# Editing a nanobody against a RelE/ParE family toxin

The surface this nanobody covered was a largely nonpolar patch with charged edges, formed by helices and the N-terminal segment of a type II toxin-antitoxin system RelE/ParE family toxin from Pseudomonadota. All structures and outcomes here were computed, and none was tested experimentally.

The target: MIGFTARAARQLQDLRQHFEYLERNEALKGLITAIGEAIEIIETQPGNGHPFPRPYPQLARAGRLWVKAGRYWVGYRLSRPPVIVAVFYDQADIPGHL

The starting nanobody: QVQLVESGGGVVQTGDSLMLSCTVSGHSLSRLTMGWFRQTPRKQREFVAAILASGIVPIYGNSVKGRFTVSRDNAKNMVYLRMNSLKPEDTAVYFCAVLLKPNYISIHPEDYDYWGQGTQVTVSS

Structure prediction before any mutation:
């Protein structure tokens, strides 16, 4: 079982709607695939995440791990159950709102 | 108290499409995470698809990515599974399931709270 914060859920919705609006079907497929892969990794190996998304080491925080899947970084808290707190596109400008 | 009824199963040919429906009663769908699982006689239930109560991004099992689409209609309290490019390997009993935690999702069938009776899908060569 994995939870989502309201912010992470909204980030996913915004990405999906953006790709749908622009008719970017391959990007939408890539998003769906990446999130499914991240969930599987987190549910099966929750301790194996990265301490920060590699392009942005300043995002390192205690108790937070990251999975790279496709072109996305998925940030989660290592709780019981784990909770996804952020979803970023790999080449996106990641704000310091973490 | 939550009741789930699947429909739309049947016998089809390789390459065909089929749409399954799941009708939910006893709770508003807007508060439920929905999952689809499938089972063959020799195996445990396999994760097929799920979608959060917020309806944001569907999640798919590796064997069905790009072929299956999960969706929900909260006004009708219904969830759908559209299955395209069906293969003999897709032959199974398909179940819908609910998780009473609206911001939680799982690929594991043991985490889901209520289950439908299942509908048979058979894909001939």
């Amino acid at each position: 079982m994995i939870g989502f914060t309201a912010r992470a859920a909204r980030q996913l919705q915004d990405l999906r709607q953006h790709f749908e609006y622009l008719e970017r079907n391959e990007a939408l497929k890539g998003l769906i695939t990446a999130i499914g892969e991240a969930i599987e990794i987190i549910e099966t190996q929750p301790g194996n995440g990265h301490p920060f998304p590699r392009p942005y080491p300043q995002l390192a925080r205690a108790g937070r791990l990251w999975v790279k899947a496709g072109r996305y970084w998925v940030g989660y808290r290592l709780s019981r159950p784990p909770v996804i707190v952020a979803v970023f596109y790999d080449q996106a400008d990641i704000p310091g709102h973490l | 108290q939550v009741q789930l009824v699947e429909s739309g199963g049947g016998v089809v040919q390789t390459g065909d499409s089929l749409m399954l429906s799941c009708t939910v009663s006893g709770h508003s769908l807007s508060r439920l995470t929905m999952g689809w699982f499938r089972q063959t006689p020799r195996k445990q239930r396999e994760f097929v698809a799920a979608i959060l109560a917020s309806g944001i991004v569907p999640i798919y099992g590796n064997s069905v990515k790009g072929r299956f689409t999960v969706s929900r209609d909260n006004a009708k309290n219904m969830v759908y599974l559209r299955m395209n490019s069906l293969k003999p390997e897709d032959t199974a009993v398909y179940f819908c399931a609910v998780l009473l935690k609206p911001n939680y999702i799982s690929i594991h069938p043991e985490d889901y709270d209520y289950w439908g009776q299942g509908t048979q899908v058979t894909v001939s060569s």

Numbering runs sequentially along each chain, without an antibody scheme. Every replacement was in the binder, and each step was compared with the reference, the best design up to then.

## L to P at position 99

We began in CDR3, where L99 rested against the target's M1. With proline there, the design was predicted to bind far worse, and no reliable pose emerged. Proline restricts the backbone and lacks an amide hydrogen, so it may have distorted the base of the loop.

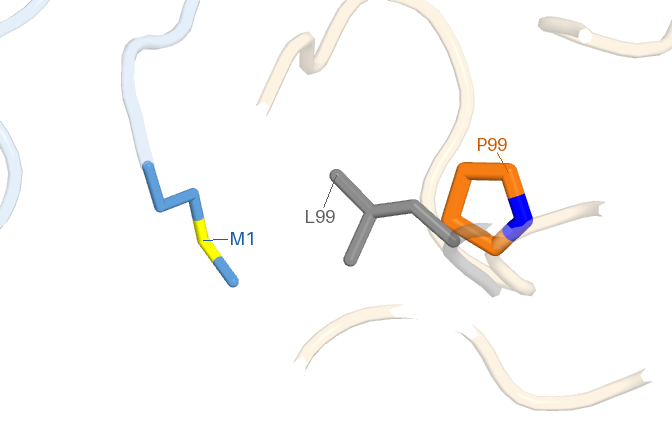
L to P at position 99 beside target M1, with the old side chain gray, the new orange and the target blue. Each close-up shows one of several predicted models, with close polar atoms joined by dashes; a bond that most other predictions lack is treated as absent in the text.

## K to M at position 101, S to A at position 106

Both old residues touched target M1, and S106 also hydrogen-bonded to target E43. Predicted binding was far worse. The binder could not be placed with confidence, and either the lost charge or the lost hydroxyl might have mattered.

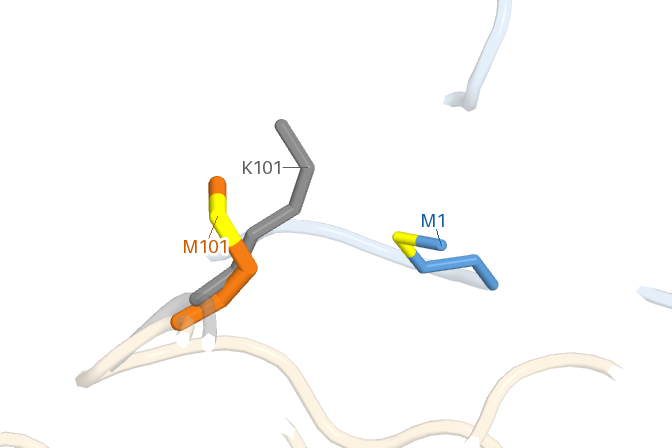
K to M at position 101 near target M1, overlaid on the earlier pose.

## I to Q at position 56, I to N at position 107

In CDR2, I56 lay against target A9, L12 and Q13, its backbone bonded to R16. I107 touched target E40 and made a backbone hydrogen bond to E43. The variant was predicted to bind about as well as the reference, which stayed. Q56 only grazed target R16, and N107 target E43, suggesting that neither isoleucine was essential.

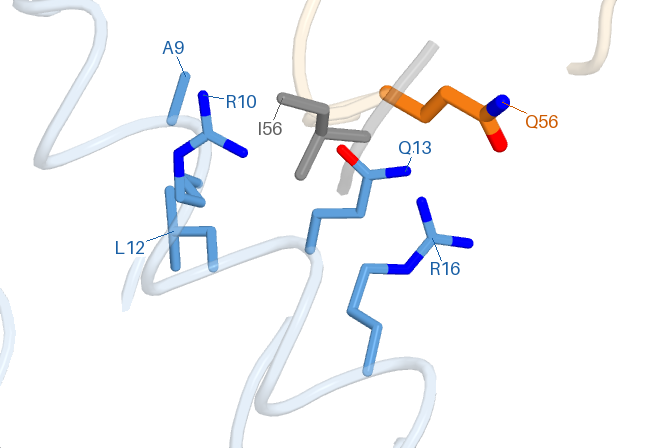
I to Q at position 56, with target A9, L12, Q13 and R16.

## I to L at position 59, K to T at position 101

I59 sat on the target helix at G36 and I39, while K101 touched M1. This pair was predicted to bind far worse and had no trustworthy pose. Leucine branches differently and may have fitted poorly, but threonine could equally have been responsible.

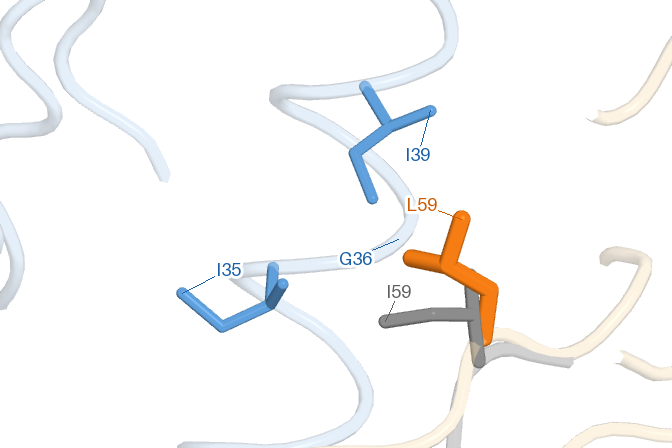
I to L at position 59 by target I35, G36 and I39, overlaid on the earlier pose.

## K to F at position 101, Y to I at position 104

K101 met target M1, and Y104 spread across target M1, I2, G3 and P81. The prediction was for far worse binding, with no dependable placement. Isoleucine probably could not cover what the flat ring had, although every variant lacking K101 had fared similarly.

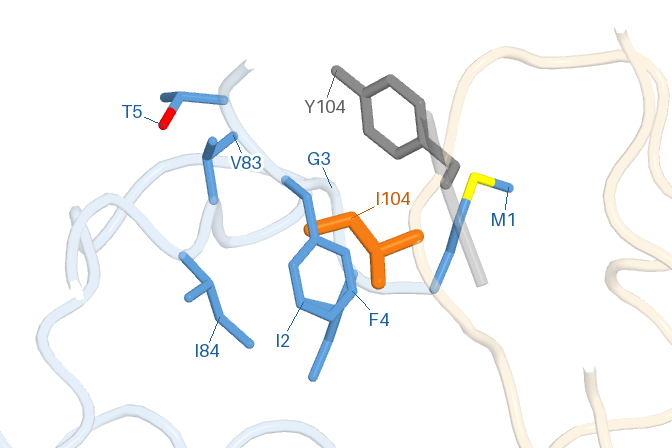
Y to I at position 104 by target M1 to T5, overlaid on the earlier pose.

## L to I at position 99, I to E at position 107

L99 touched target M1, and I107 lay by target E40 and E43. The design was predicted to bind far worse, its pose uncertain. Glutamate may have been repelled by those acids, though the effect of I99 could not be separated.

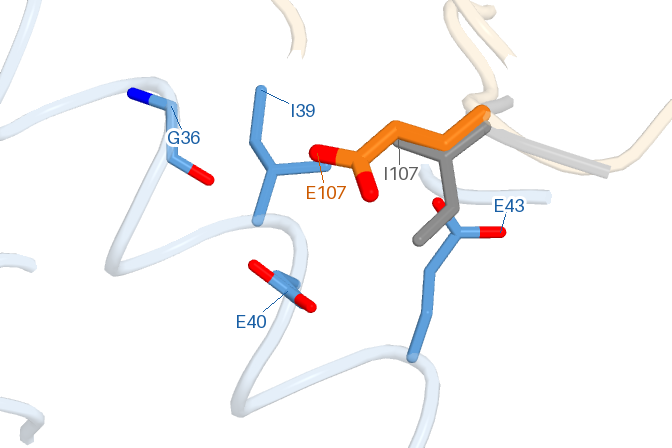
I to E at position 107 near target E40 and E43, overlaid on the earlier pose.

## I to R at position 107

This step changed only I107, the neighbor of target E40 and E43. The variant was predicted to bind better and became the reference. R107 hydrogen-bonded to the backbone of target G36, and the binder's D111 no longer sat close to the like charge of target E43. A positive side chain plausibly suited this acidic edge.

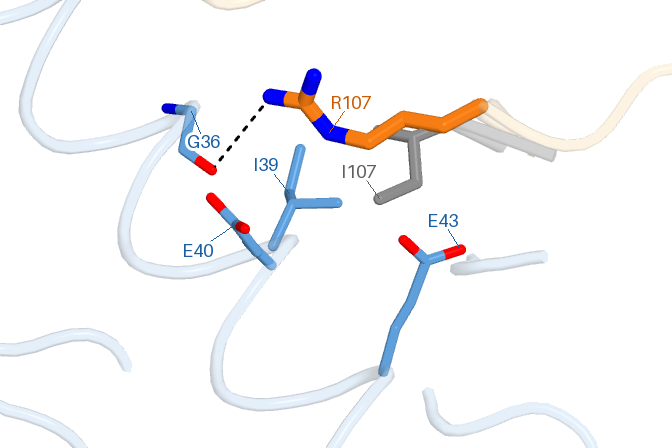
I to R at position 107, with target G36, I39, E40 and E43.

## G to A at position 55, I to V at position 56

Both backbones bonded to target R16, and I56 covered target A9, L12 and Q13. Predicted binding was better, so both replacements were carried forward. A55 took over the contact with target A9 and L12, and both residues still bonded to R16, although R107 lost its bond to target G36. Redistributing the bulk may have seated CDR2 more comfortably.

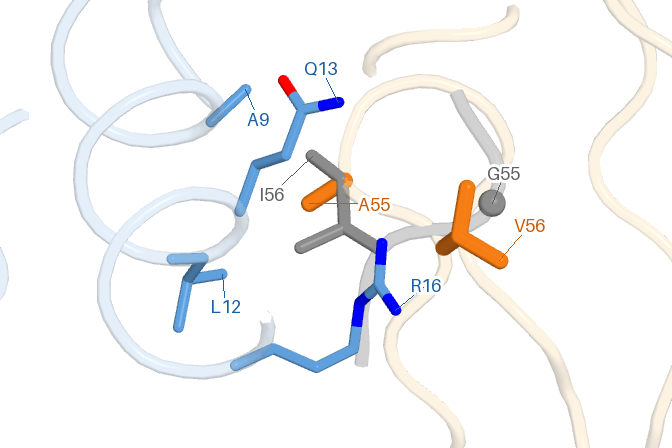
G to A at position 55 and I to V at position 56, by target A9, L12, Q13 and R16.

## I to S at position 59, N to S at position 103

I59 now rested on target I35, G36 and I39, and N103 paired backbone to backbone with target F4. The result was predicted to bind far worse. The pose shifted, and S59 hardly reached target G36. Since S103 preserved the backbone pairing, lost nonpolar packing at 59 seemed the likelier cause.

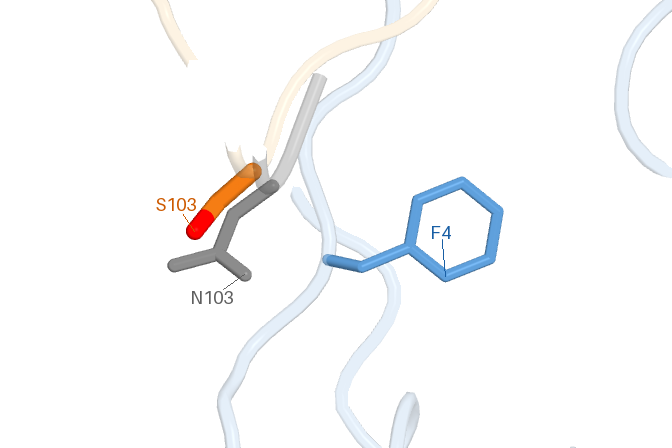
N to S at position 103, with target F4.

## A to K at position 55, I to V at position 105

A55 touched target A9 and L12 and bonded to R16, while I105 paired with the backbone of target I2. Predicted binding was essentially unchanged, and neither replacement was kept. V105 held the pairing. K55 turned to target Q13, and V56 picked up target A9 and L12, perhaps compensating.

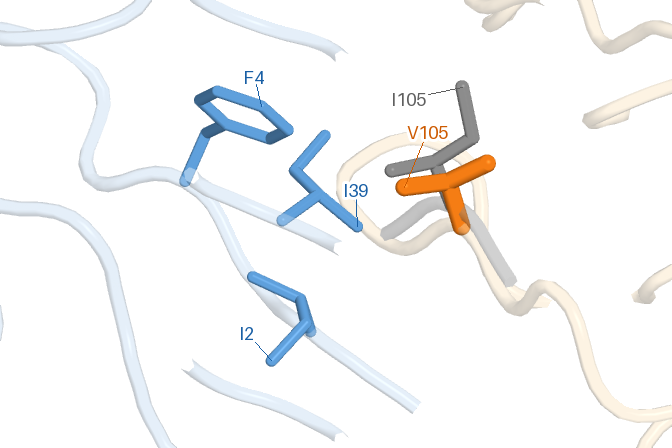
I to V at position 105, with target I2, F4 and I39.

## N to Y at position 103

N103 held target F4 through its backbone. With tyrosine, the design was predicted to bind no better or worse, and the reference stood. Y103 kept that bond and added packing on target F4, A6 and A9, but losses elsewhere, including A55's bond to target R16, may have offset this.

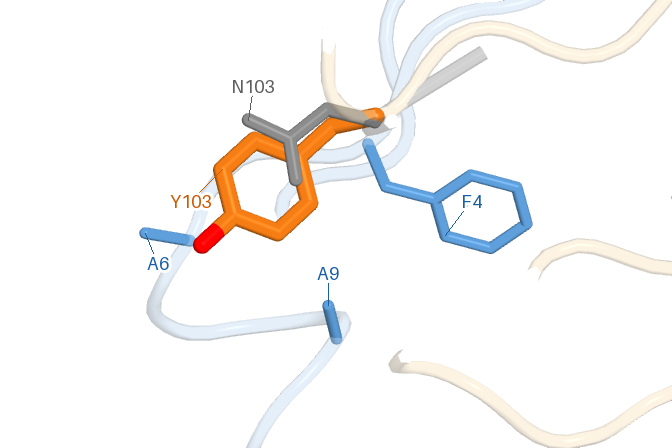
N to Y at position 103, with target F4, A6 and A9.

## V to W at position 57

V57 touched target R16. The replacement left predicted binding about level and was not retained. W57 also reached target L12, L31, I32 and I35, yet A55 came off target L12 and I59 off G36. The large ring apparently gained contact at its neighbors' expense.

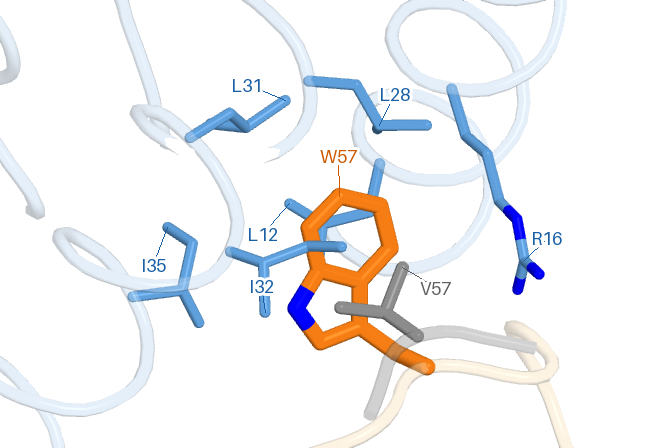
V to W at position 57, with target L12, R16, L31, I32 and I35.

## I to A at position 59

Here I59, lying on target I35, G36 and I39, was replaced alone. The variant was predicted to bind worse. A59 made no lasting contact, which suggested that this position needed enough nonpolar bulk to reach the helix.

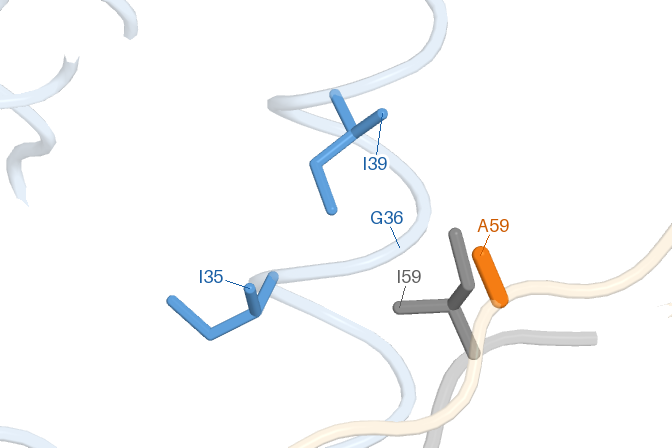
I to A at position 59, with target I35, G36 and I39.

## S to N at position 54, P to I at position 58

S54 merely brushed target A9 and Q13, and P58 rested on target I32. The pair was predicted to bind better and became the reference. N54 hydrogen-bonded to the backbone of target A9 and touched Q13, while I58 stayed on target I32. V56 settled against target L12, R16 and L31 as A55 withdrew from A9 and L12. Asparagine's reach or a loop freed of proline could have helped.

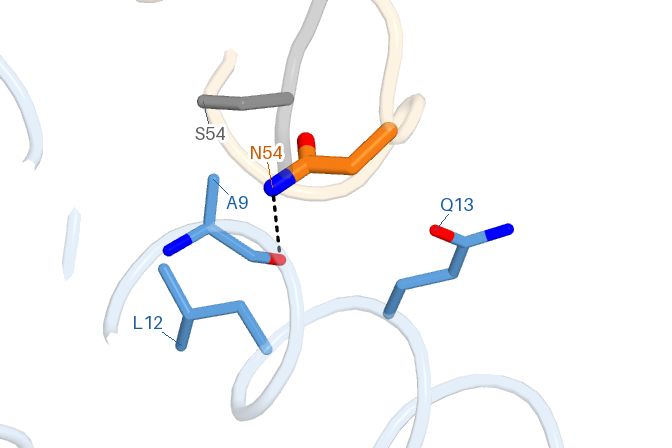
S to N at position 54 by target A9, L12 and Q13, with the old binder overlaid on the new pose.

## V to L at position 56, L to S at position 99

V56 lay on target L12, R16 and L31, whereas L99 now scarcely met target M1. Predicted binding was worse. L56 traded target L31 for I32, S99 had no stable contact, and N54 lost its bond to target A9. Either a crowded CDR2 or a less supported CDR3 might explain it.

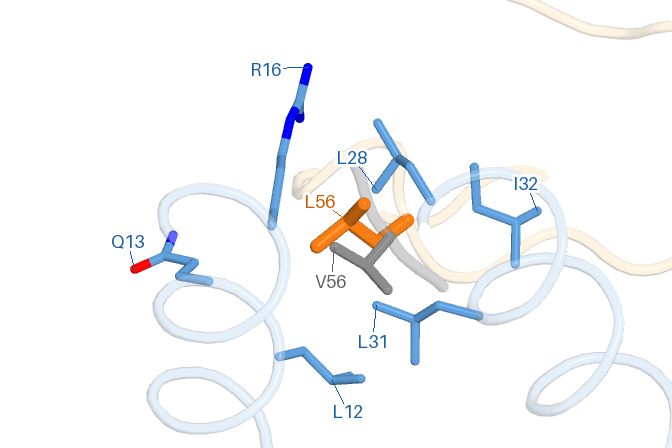
V to L at position 56, with target L12, R16, L31 and I32.

## N to V at position 103, D to E at position 111

N103 bonded to and touched target F4, and D111 touched target M1. This variant was predicted to bind worse. Both new residues kept those contacts, leaving the cause unclear, though Y104 lost target I2 and N54 its bond to target A9.

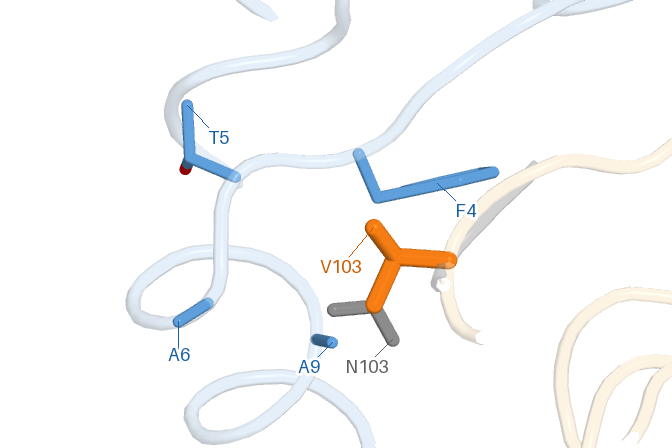
N to V at position 103, with target F4, T5, A6 and A9.

## V to I at position 57

V57 now sat against target F4 and I35. Predicted binding hardly moved, so valine stayed. I57 touched target F4 and L12, apparently exchanging one nonpolar contact for a comparable one.

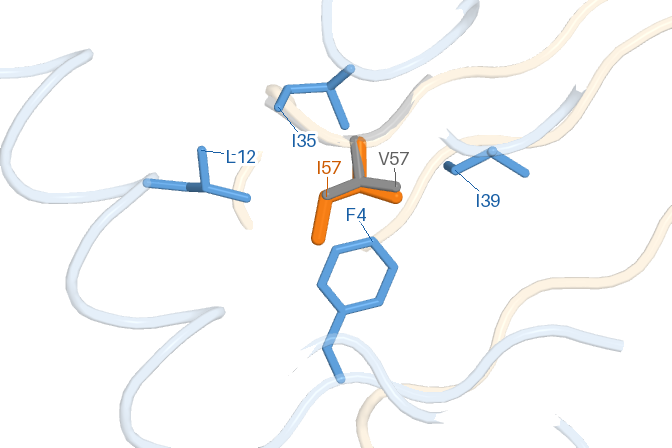
V to I at position 57, with target F4, L12, I35 and I39.

## The resulting design

The best design carried N54, A55, V56, I58 and R107. It had a confidently modelled interface and was predicted to bind far better than the start.

Its sequence: QVQLVESGGGVVQTGDSLMLSCTVSGHSLSRLTMGWFRQTPRKQREFVAAILANAVVIIYGNSVKGRFTVSRDNAKNMVYLRMNSLKPEDTAVYFCAVLLKPNYISRHPEDYDYWGQGTQVTVSS

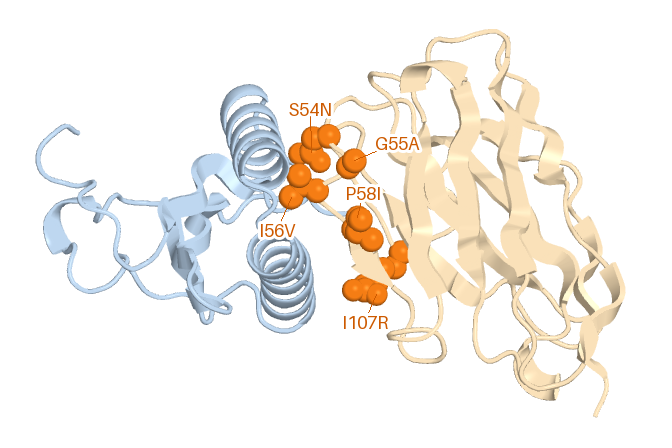
The final complex, with the target pale blue, the binder pale orange and the changed side chains as orange spheres.

## What the target wants from a binder

The predictions favored a CDR3 that paired its backbone with target I2 and F4 through positions 105 and 103, where some side-chain variation was tolerated. The aromatic Y104 covered the target's N terminus. At the acidic edge they favored positive charge: R107 ended in a salt bridge with target E43, and the framework's K65 in another with target E40.

In CDR2 they favored the polar N54 by target A9, a small A55 bonding to target R16, and branched nonpolar residues at 56 to 59 over target L12, L31, I32, I35 and I39. Extra bulk at 57 brought no predicted gain.

The clearest things to avoid were proline at 99 and a small residue at 59. An acid at 107 and the loss of K101 or Y104 also looked unfavorable, though these were seen only in paired replacements.